# Side-chain changes in a minibinder against a Bacteroidota DUF86 domain-containing protein

A lone tryptophan marked one edge of the binding site on the target, a DUF86 domain-containing protein from Bacteroidota. The rest of this mostly helical site mixed aliphatic side chains with histidines, lysines and acidic residues. All structures and effects described here were computed by comparing predicted complexes, and none was measured.

Target sequence: MNAETNKYLFDIQASIDTIISHLDGVTDLQHYKKDAKTIDAVERRLAIIGEALWKADKINNTLPITNKIKIIGLRHILVHDYDLIDDEAIWTICKKYLPVLKTEVMDILSKQ

Starting binder sequence: DNDDEENREVRIILLSTMLRAYLRKFRVKMSPGEVERIIEAMRGLSDEEKEKLMKAFMKLVYGQ

Backbone model:
Amino acid sequence: MNAETNKYLFDIQASIDTIISHLDGVTDLQHYKKDAKTIDAVERRLAIIGEALWKADKINNTLPITNKIKIIGLRHILVHDYDLIDDEAIWTICKKYLPVLKTEVMDILSKQ
Amino acid sequence: DNDDEENREVRIILLSTMLRAYLRKFRVKMSPGEVERIIEAMRGLSDEEKEKLMKAFMKLVYGQ
């Protein structure tokens, strides 16, 4: 595995863990929607995740990451059209996709 | 089941957002009813077709 690819995978892992930490104690969507600092921090970390994944994909496009296109697509939205996606969508992505991505990244890194 | 339904819902949310980004970038005037009809048509696409469409939006809107 290319050392640069491993760096991006570690960045993804660290950013997912940071999001999990930010959401600790945020029990539901209604609490999330009222927490502007958490929203900003989560969206920043999702954009970092998507960029790291995009760069890793350019080096090795065979990484076994199920939701790759959706996660990269979300980064482009967050950077260029952040006003078009709502907090409910971000909340669902965090709850649905990040656990899967974390497992996939951990599996890839464990095989190095 | 619920995981499959949530996955389809997230995919359509992202596609809908990219459609609106496309309309804004290219200054396409479209009524809310027309937008909703396009979204419903996209919902009927296969998972593979939705992914191809998402890649096309990324290229057209973001230069990907």

The 64-residue binder met the target mainly through its first and third helices. Every change was made in the binder, and each mutant was compared with the parent, meaning the best design up to that point.

Mutant 1. Gln64Leu changed the binder's last residue, which lay against target Trp54 and His76. With this change, predicted binding remained about the same, and the parent was kept. Leucine reached the same rings, suggesting that the glutamine amide was dispensable. Elsewhere, binder Asp3 lost its salt bridge to target Lys96, and binder Val10 lost contact with target Thr92.

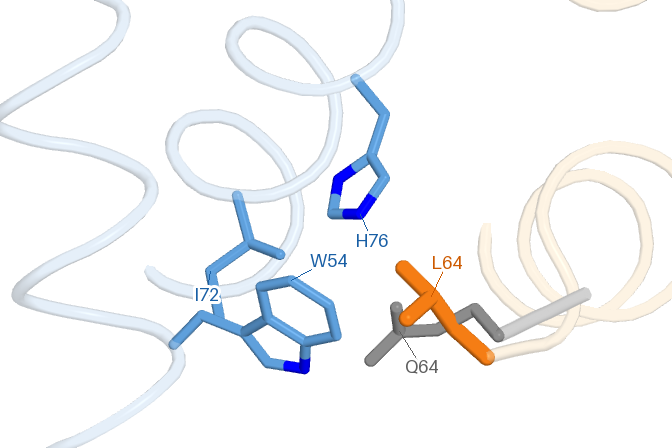
Gln64Leu beside target Trp54, Ile72 and His76, with the old side chain in gray, the new one in orange and target residues in blue. These views use one predicted model apiece and draw its polar contacts as dashes; the text counts only contacts that most of the models share.

Mutant 2. Ala21Lys lengthened a helix 1 residue that rested on target Asp81. It appeared to impair predicted binding severely and was dropped. The complex could not be modelled reliably. Although lysine complements aspartate in charge, there may have been too little room for its long side chain.

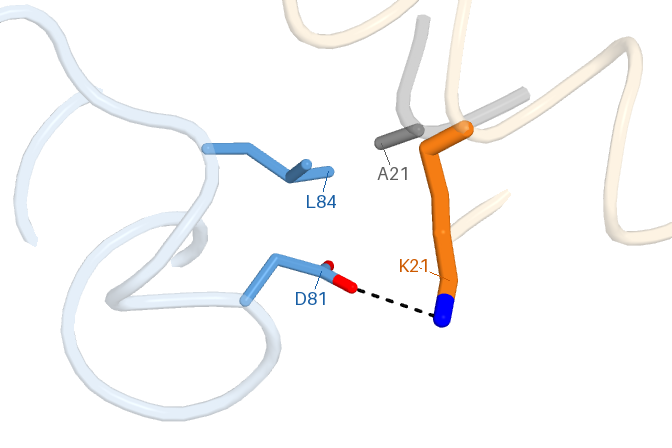
Ala21Lys with target Asp81 and Leu84.

Mutant 3. Glu9Phe replaced a helix 1 residue that had no consistent contact with the target. This change strengthened the predicted interaction, and the mutant became the parent. The new ring lay against target Glu88 and Thr92. It probably buried previously unused surface, and removing a negative charge near Glu88 may also have helped.

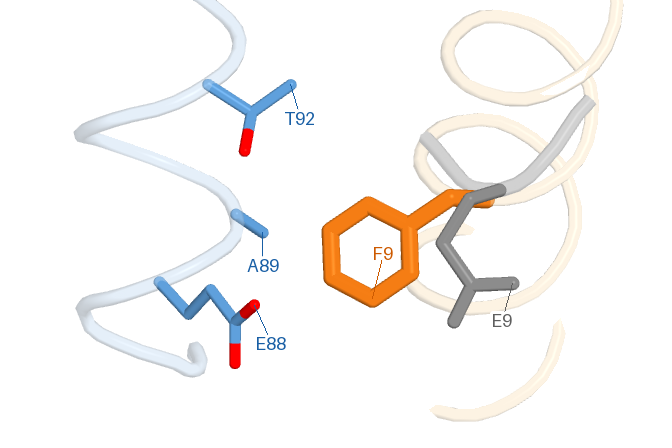
Glu9Phe with target Glu88, Ala89 and Thr92.

Mutant 4. Leu14Asn/Arg24Lys altered two helix 1 residues: the leucine touched target Lys70 and Leu74, while the arginine formed salt bridges with target Asp81 and Asp83 and leaned on Leu84. Predicted engagement was greatly impaired, and the pair was rejected. No dependable binding arrangement emerged. Asparagine may have suited the nonpolar contact poorly, or lysine may have been unable to span both aspartates as arginine's broad guanidinium group did.

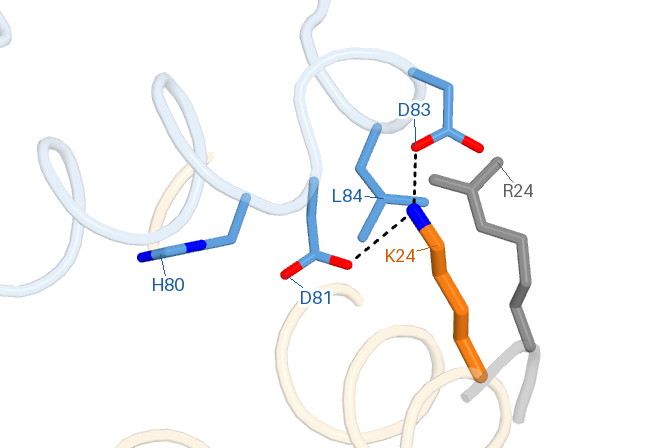
Arg24Lys with target His80, Asp81, Asp83 and Leu84.

Mutant 5. Phe9Leu/Glu51Arg replaced the ring on target Glu88 and Thr92 and reversed the charge of a helix 3 residue touching target Ile69. With both applied, predicted binding weakened sharply, so the parent stood. The binder's placement was uncertain. Leucine may have covered less surface, or arginine may have been repelled by target Lys70, but the effects could not be separated.

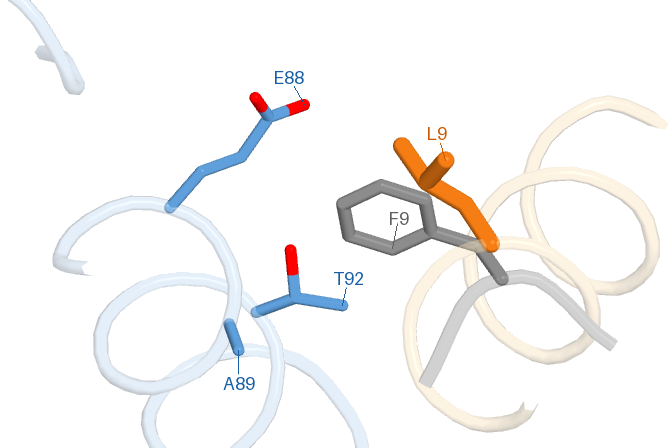
Phe9Leu with target Glu88, Ala89 and Thr92.

Mutant 6. Ala21His/Met58Phe introduced rings in place of the alanine on target Asp81 and the helix 3 methionine lying across target Ile72, Gly73 and His76. The pair appeared highly damaging to predicted binding and was discarded. No trustworthy complex was obtained. Crowding was plausible at either position, since histidine is larger than alanine and phenylalanine is less pliable than methionine.

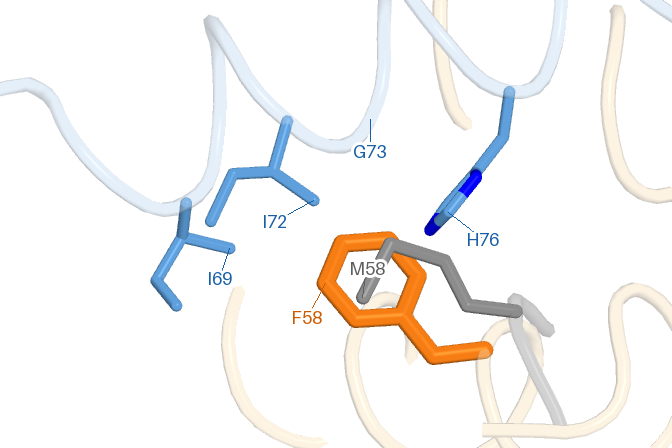
Met58Phe with target Ile69, Ile72, Gly73 and His76.

Mutant 7. Phe9Gln/Arg24Gln placed amides where the ring had met target Glu88 and Thr92 and the arginine had bridged target Asp81 and Asp83. These changes greatly weakened the predicted interaction and were not retained. Binder Gln9 made no lasting contact, and Gln24 only grazed target Asp81 and Leu84, without salt bridges. Binder Thr17 and Ala21 also lost contact with target Ile85 and Asp81, respectively, suggesting that helix 1 had loosened.

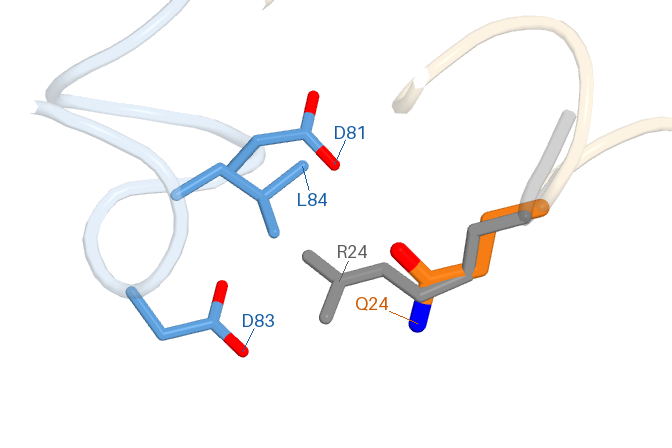
Arg24Gln with target Asp81, Asp83 and Leu84.

Mutant 8. Glu6Leu/Met58Arg replaced the helix 1 glutamate paired with target Lys96 and the methionine over target Ile72, Gly73 and His76. Engagement was predicted to be much poorer, and the parent was kept. The binder had no well-defined position. Leucine could not form the salt bridge, and arginine put a charge against a largely nonpolar patch; either might have been responsible.

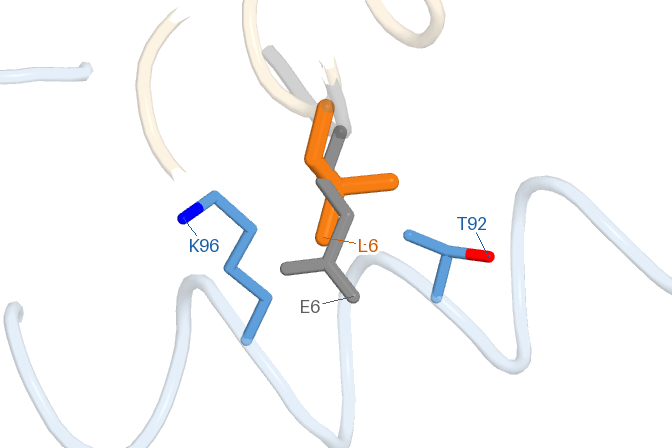
Glu6Leu with target Thr92 and Lys96, shown with the mutant laid onto the parent's pose.

Mutant 9. Ile13Gly/Met54Ala shortened a helix 1 residue touching target Ala89 and a helix 3 residue touching target Ile69 and Lys70. When both were applied, predicted binding fell steeply, and neither was kept. The modelled complex was unreliable. Glycine may have destabilized helix 1, while alanine would have offered far less nonpolar surface than methionine.

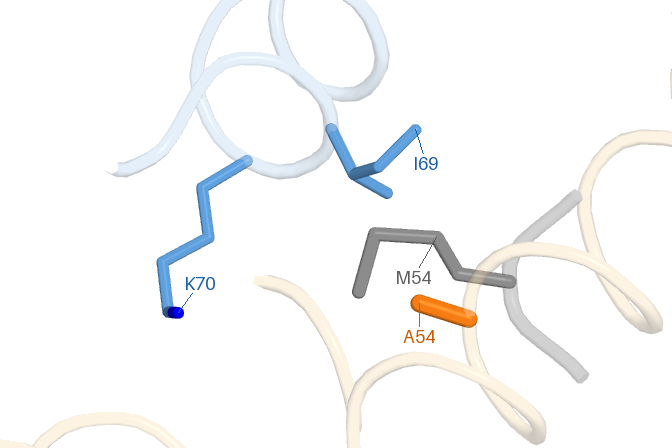
Met54Ala with target Ile69 and Lys70.

Mutant 10. Val10Ile/Lys55Leu changed the helix 1 valine nestled against target Thr92, Ile93 and Tyr97 and the helix 3 lysine on target Ile69. The pair appeared to have little effect on predicted binding, so the parent remained. Binder Ile10 additionally reached target Ala89, and Leu55 still met Ile69. That gain may have been offset as binder Ile13, Thr17 and Tyr62 lost close contact with target Ala89, Ile85 and Asp81, respectively.

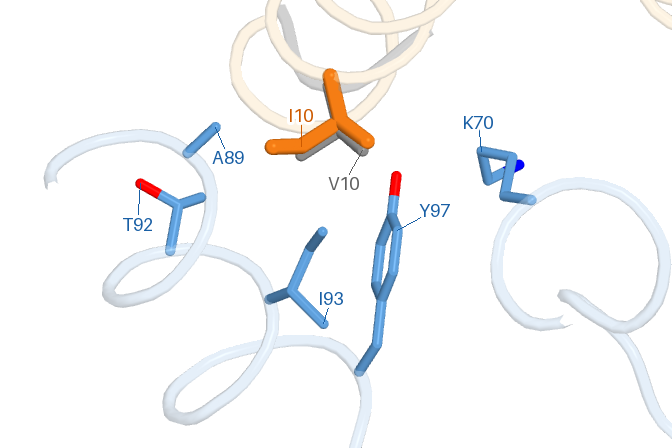
Val10Ile with target Lys70, Ala89, Thr92, Ile93 and Tyr97.

Mutant 11. Lys52Gln neutralized a helix 3 residue that did not regularly touch the target. It left the predicted interaction essentially alone and was not carried forward. Glutamine also stayed clear of the target, which probably explained the tolerance. Small shifts elsewhere brought binder Glu6 against target Thr92 and binder Phe9 against target Ala89, while the Glu6 salt bridge and the contact of binder Thr17 with target Ile85 lapsed.

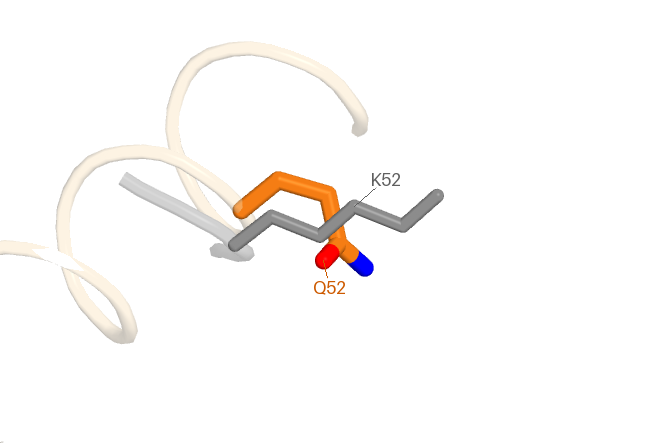
Lys52Gln, with no target residue near enough to be drawn.

Mutant 12. Pro32Glu/Gln64Val changed a helix 2 proline with no stable target contact and the terminal residue on target Trp54 and His76. Predicted engagement was enhanced, and this mutant became the parent. Binder Glu32 remained off the interface, and Val64 met the same rings. Binder Glu6 and Phe9 gained the contacts seen in mutant 11, while binder Met58 left target His76. These contacts did not clearly explain the improvement, and neither change was tested alone.

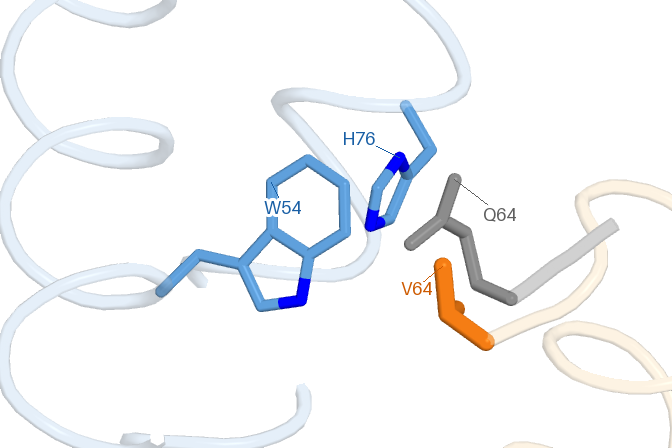
Gln64Val with target Trp54 and His76.

Mutant 13. Thr17Ala trimmed a helix 1 residue lying against target Ile77 and Leu84. With this change, predicted binding persisted at about the same level, and threonine was kept. Alanine touched the same residues, and binder Arg20 came to rest on Leu84. A small side chain apparently sufficed here, even without a hydroxyl.

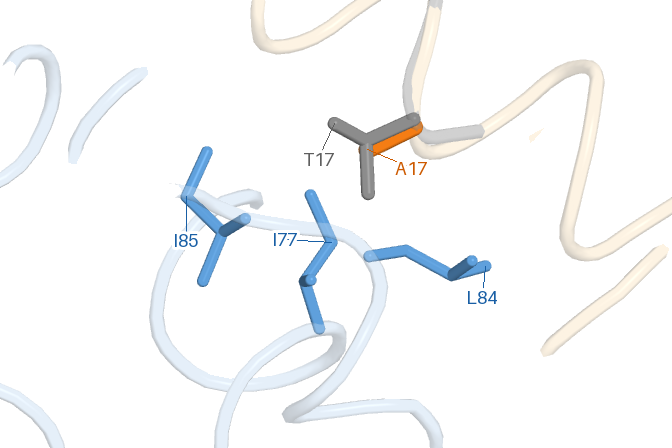
Thr17Ala with target Ile77, Leu84 and Ile85.

Mutant 14. Glu6Phe/Ala21Thr replaced the glutamate that touched target Thr92 and paired with Lys96, along with the alanine on target Asp81. The combination appeared to impair predicted binding heavily and was rejected. No credible arrangement was found. The result fitted a need for an acid at binder position 6, a tight space at position 21, or both.

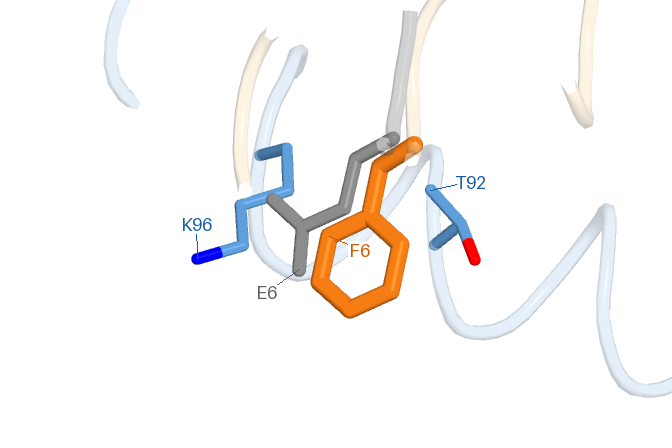
Glu6Phe with target Thr92 and Lys96.

Mutant 15. Arg24Asn/Tyr62Ala replaced the arginine bridging target Asp81 and Asp83 and the helix 3 tyrosine that lay against target His76 and His80 and hydrogen-bonded to Asp81. The pair markedly weakened the predicted interaction, and the parent stood. The binder could not be placed with confidence. Removing both polar partners of Asp81 probably left that end of the site poorly anchored.

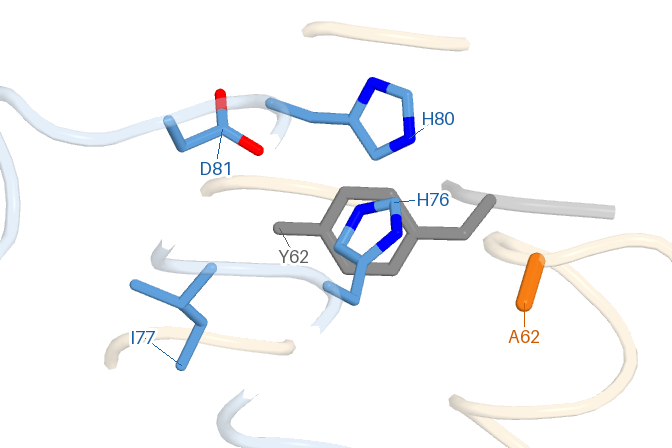
Tyr62Ala with target His76, Ile77, His80 and Asp81.

Mutant 16. Val10Ile/Ile13Ala enlarged the residue on target Thr92, Ile93 and Tyr97 and shrank its neighbour on target Ala89. Engagement was predicted to improve, and the mutant became the parent. Binder Ile10 kept valine's partners, Ala13 only brushed target Ile85 and Ala89, and binder Asn7 lay less closely against Tyr97 but kept its hydrogen bond. Because Val10Ile had brought no net gain in mutant 10, the smaller neighbour may have let helix 1 settle better, although Ile13Ala was never tested alone.

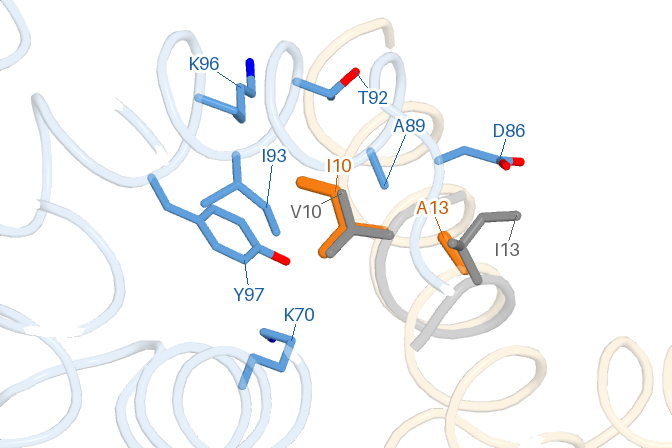
Val10Ile/Ile13Ala with target residues including Ala89, Thr92, Ile93 and Tyr97.

Mutant 17. Phe9Ile/Ala13Glu replaced the ring covering target Glu88, Ala89 and Thr92 and the alanine skimming target Ile85 and Ala89. With these applied, predicted binding weakened greatly, and both were dropped. Binder Ile9 had no persistent contact, while Glu13 touched Ala89 but sat near the similarly charged target Asp86. Binder Leu14 also parted from target Leu74. Lost ring contact and charge repulsion were both plausible causes.

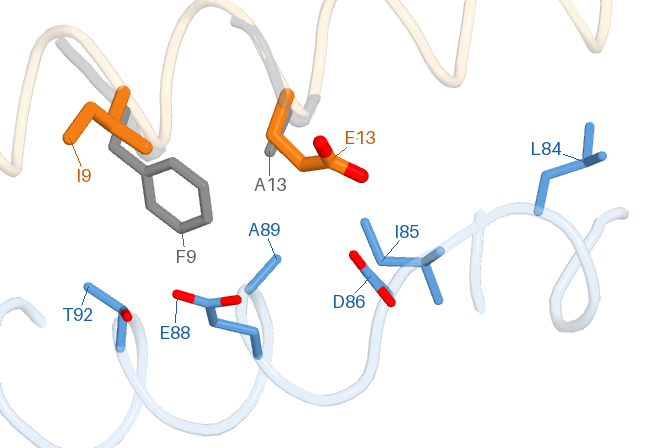
Phe9Ile/Ala13Glu with target residues including Asp86, Glu88, Ala89 and Thr92.

Mutant 18. Phe9Trp/Met58Trp enlarged the ring on target Glu88, Ala89 and Thr92 and the methionine on target Ile72 and Gly73. The pair appeared strongly detrimental to predicted binding and was not kept. Binder Trp9 retained its partners, and Trp58 additionally reached target Ile69 and His76. However, binder Leu14 and Met54 lost target Leu74 and Lys70, respectively, so the added bulk may have propped the helices apart.

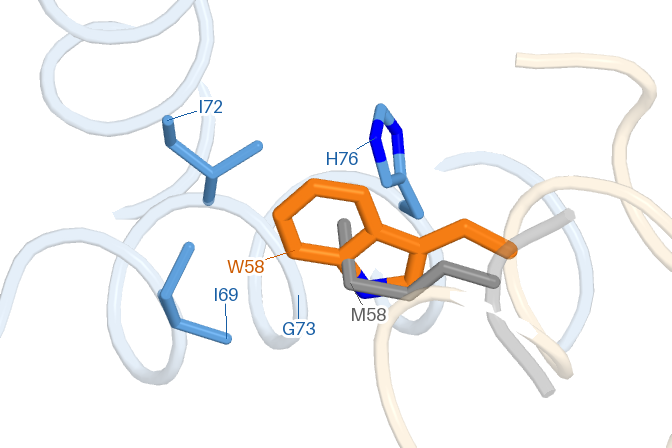
Met58Trp with target Ile69, Ile72, Gly73 and His76.

Mutant 19. Asn7Val/Met58Gln replaced the helix 1 asparagine hydrogen-bonded to target Tyr97 and the methionine on target Ile72 and Gly73. These changes weakened the predicted interaction, and the parent was retained. Binder Val7 touched target Lys96 but could not form the hydrogen bond. Binder Gln58 kept Gly73 and bonded to the backbone of target Ile69, but lost Ile72, while binder Met54 left target Lys70. The new contacts apparently did not compensate for those lost.

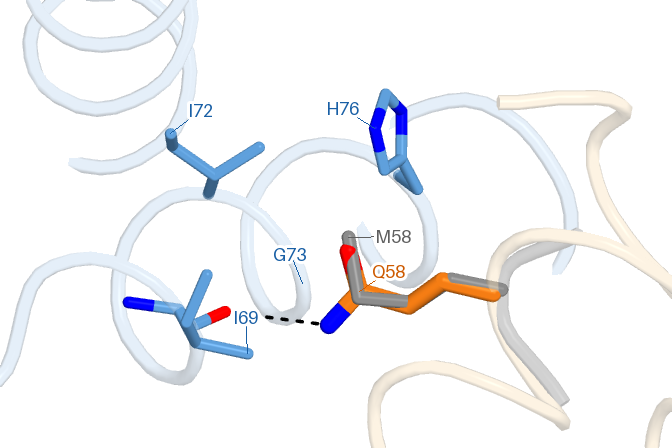
Met58Gln with target Ile69, Ile72, Gly73 and His76.

The best design overall was mutant 16, which carried Glu9Phe/Val10Ile/Ile13Ala/Pro32Glu/Gln64Val. Its interface was modelled with confidence, and its predicted binding was far better than that of the starting binder.

Final binder sequence: DNDDEENRFIRIALLSTMLRAYLRKFRVKMSEGEVERIIEAMRGLSDEEKEKLMKAFMKLVYGV

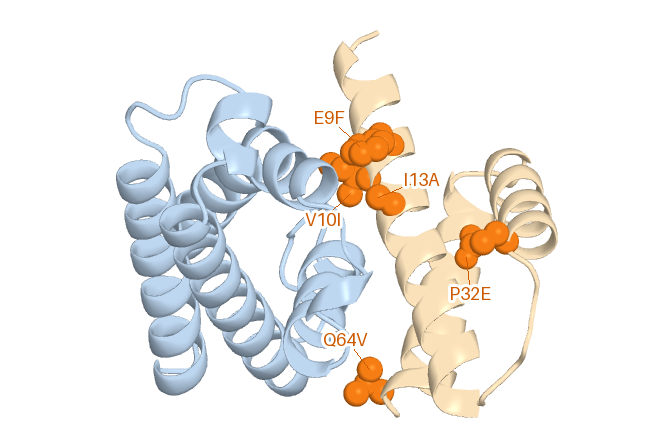
The final complex, with the target in pale blue, the binder in pale orange and side chains that differ from the start as orange spheres.

The predictions favored a nonpolar centre held between polar anchors. In the centre, binder Ile10 met target Thr92, Ile93 and Tyr97, while binder Leu14, Met18, Met54 and Met58 covered the stretch from target Ile69 to Ile77. At one end, binder Asp3 and Glu6 paired with target Lys96, and binder Asn7 bonded to target Tyr97. At the other, binder Arg24 bridged target Asp81 and Asp83, and binder Tyr62 bonded to Asp81 beside the histidines.

The clearest single gain was phenylalanine at binder position 9, over target Glu88 and Thr92. The predictions also favored small residues at binder positions 13, 17 and 21 and flexible, nonpolar methionine at 58, and they accommodated an aliphatic residue at 64 against target Trp54. They disfavored lysine at 21 and, on the less certain evidence of paired changes, other enlargements there, glycine or an acid at 13, rings or polar groups at 58, and replacement of Glu6, Phe9 or Arg24.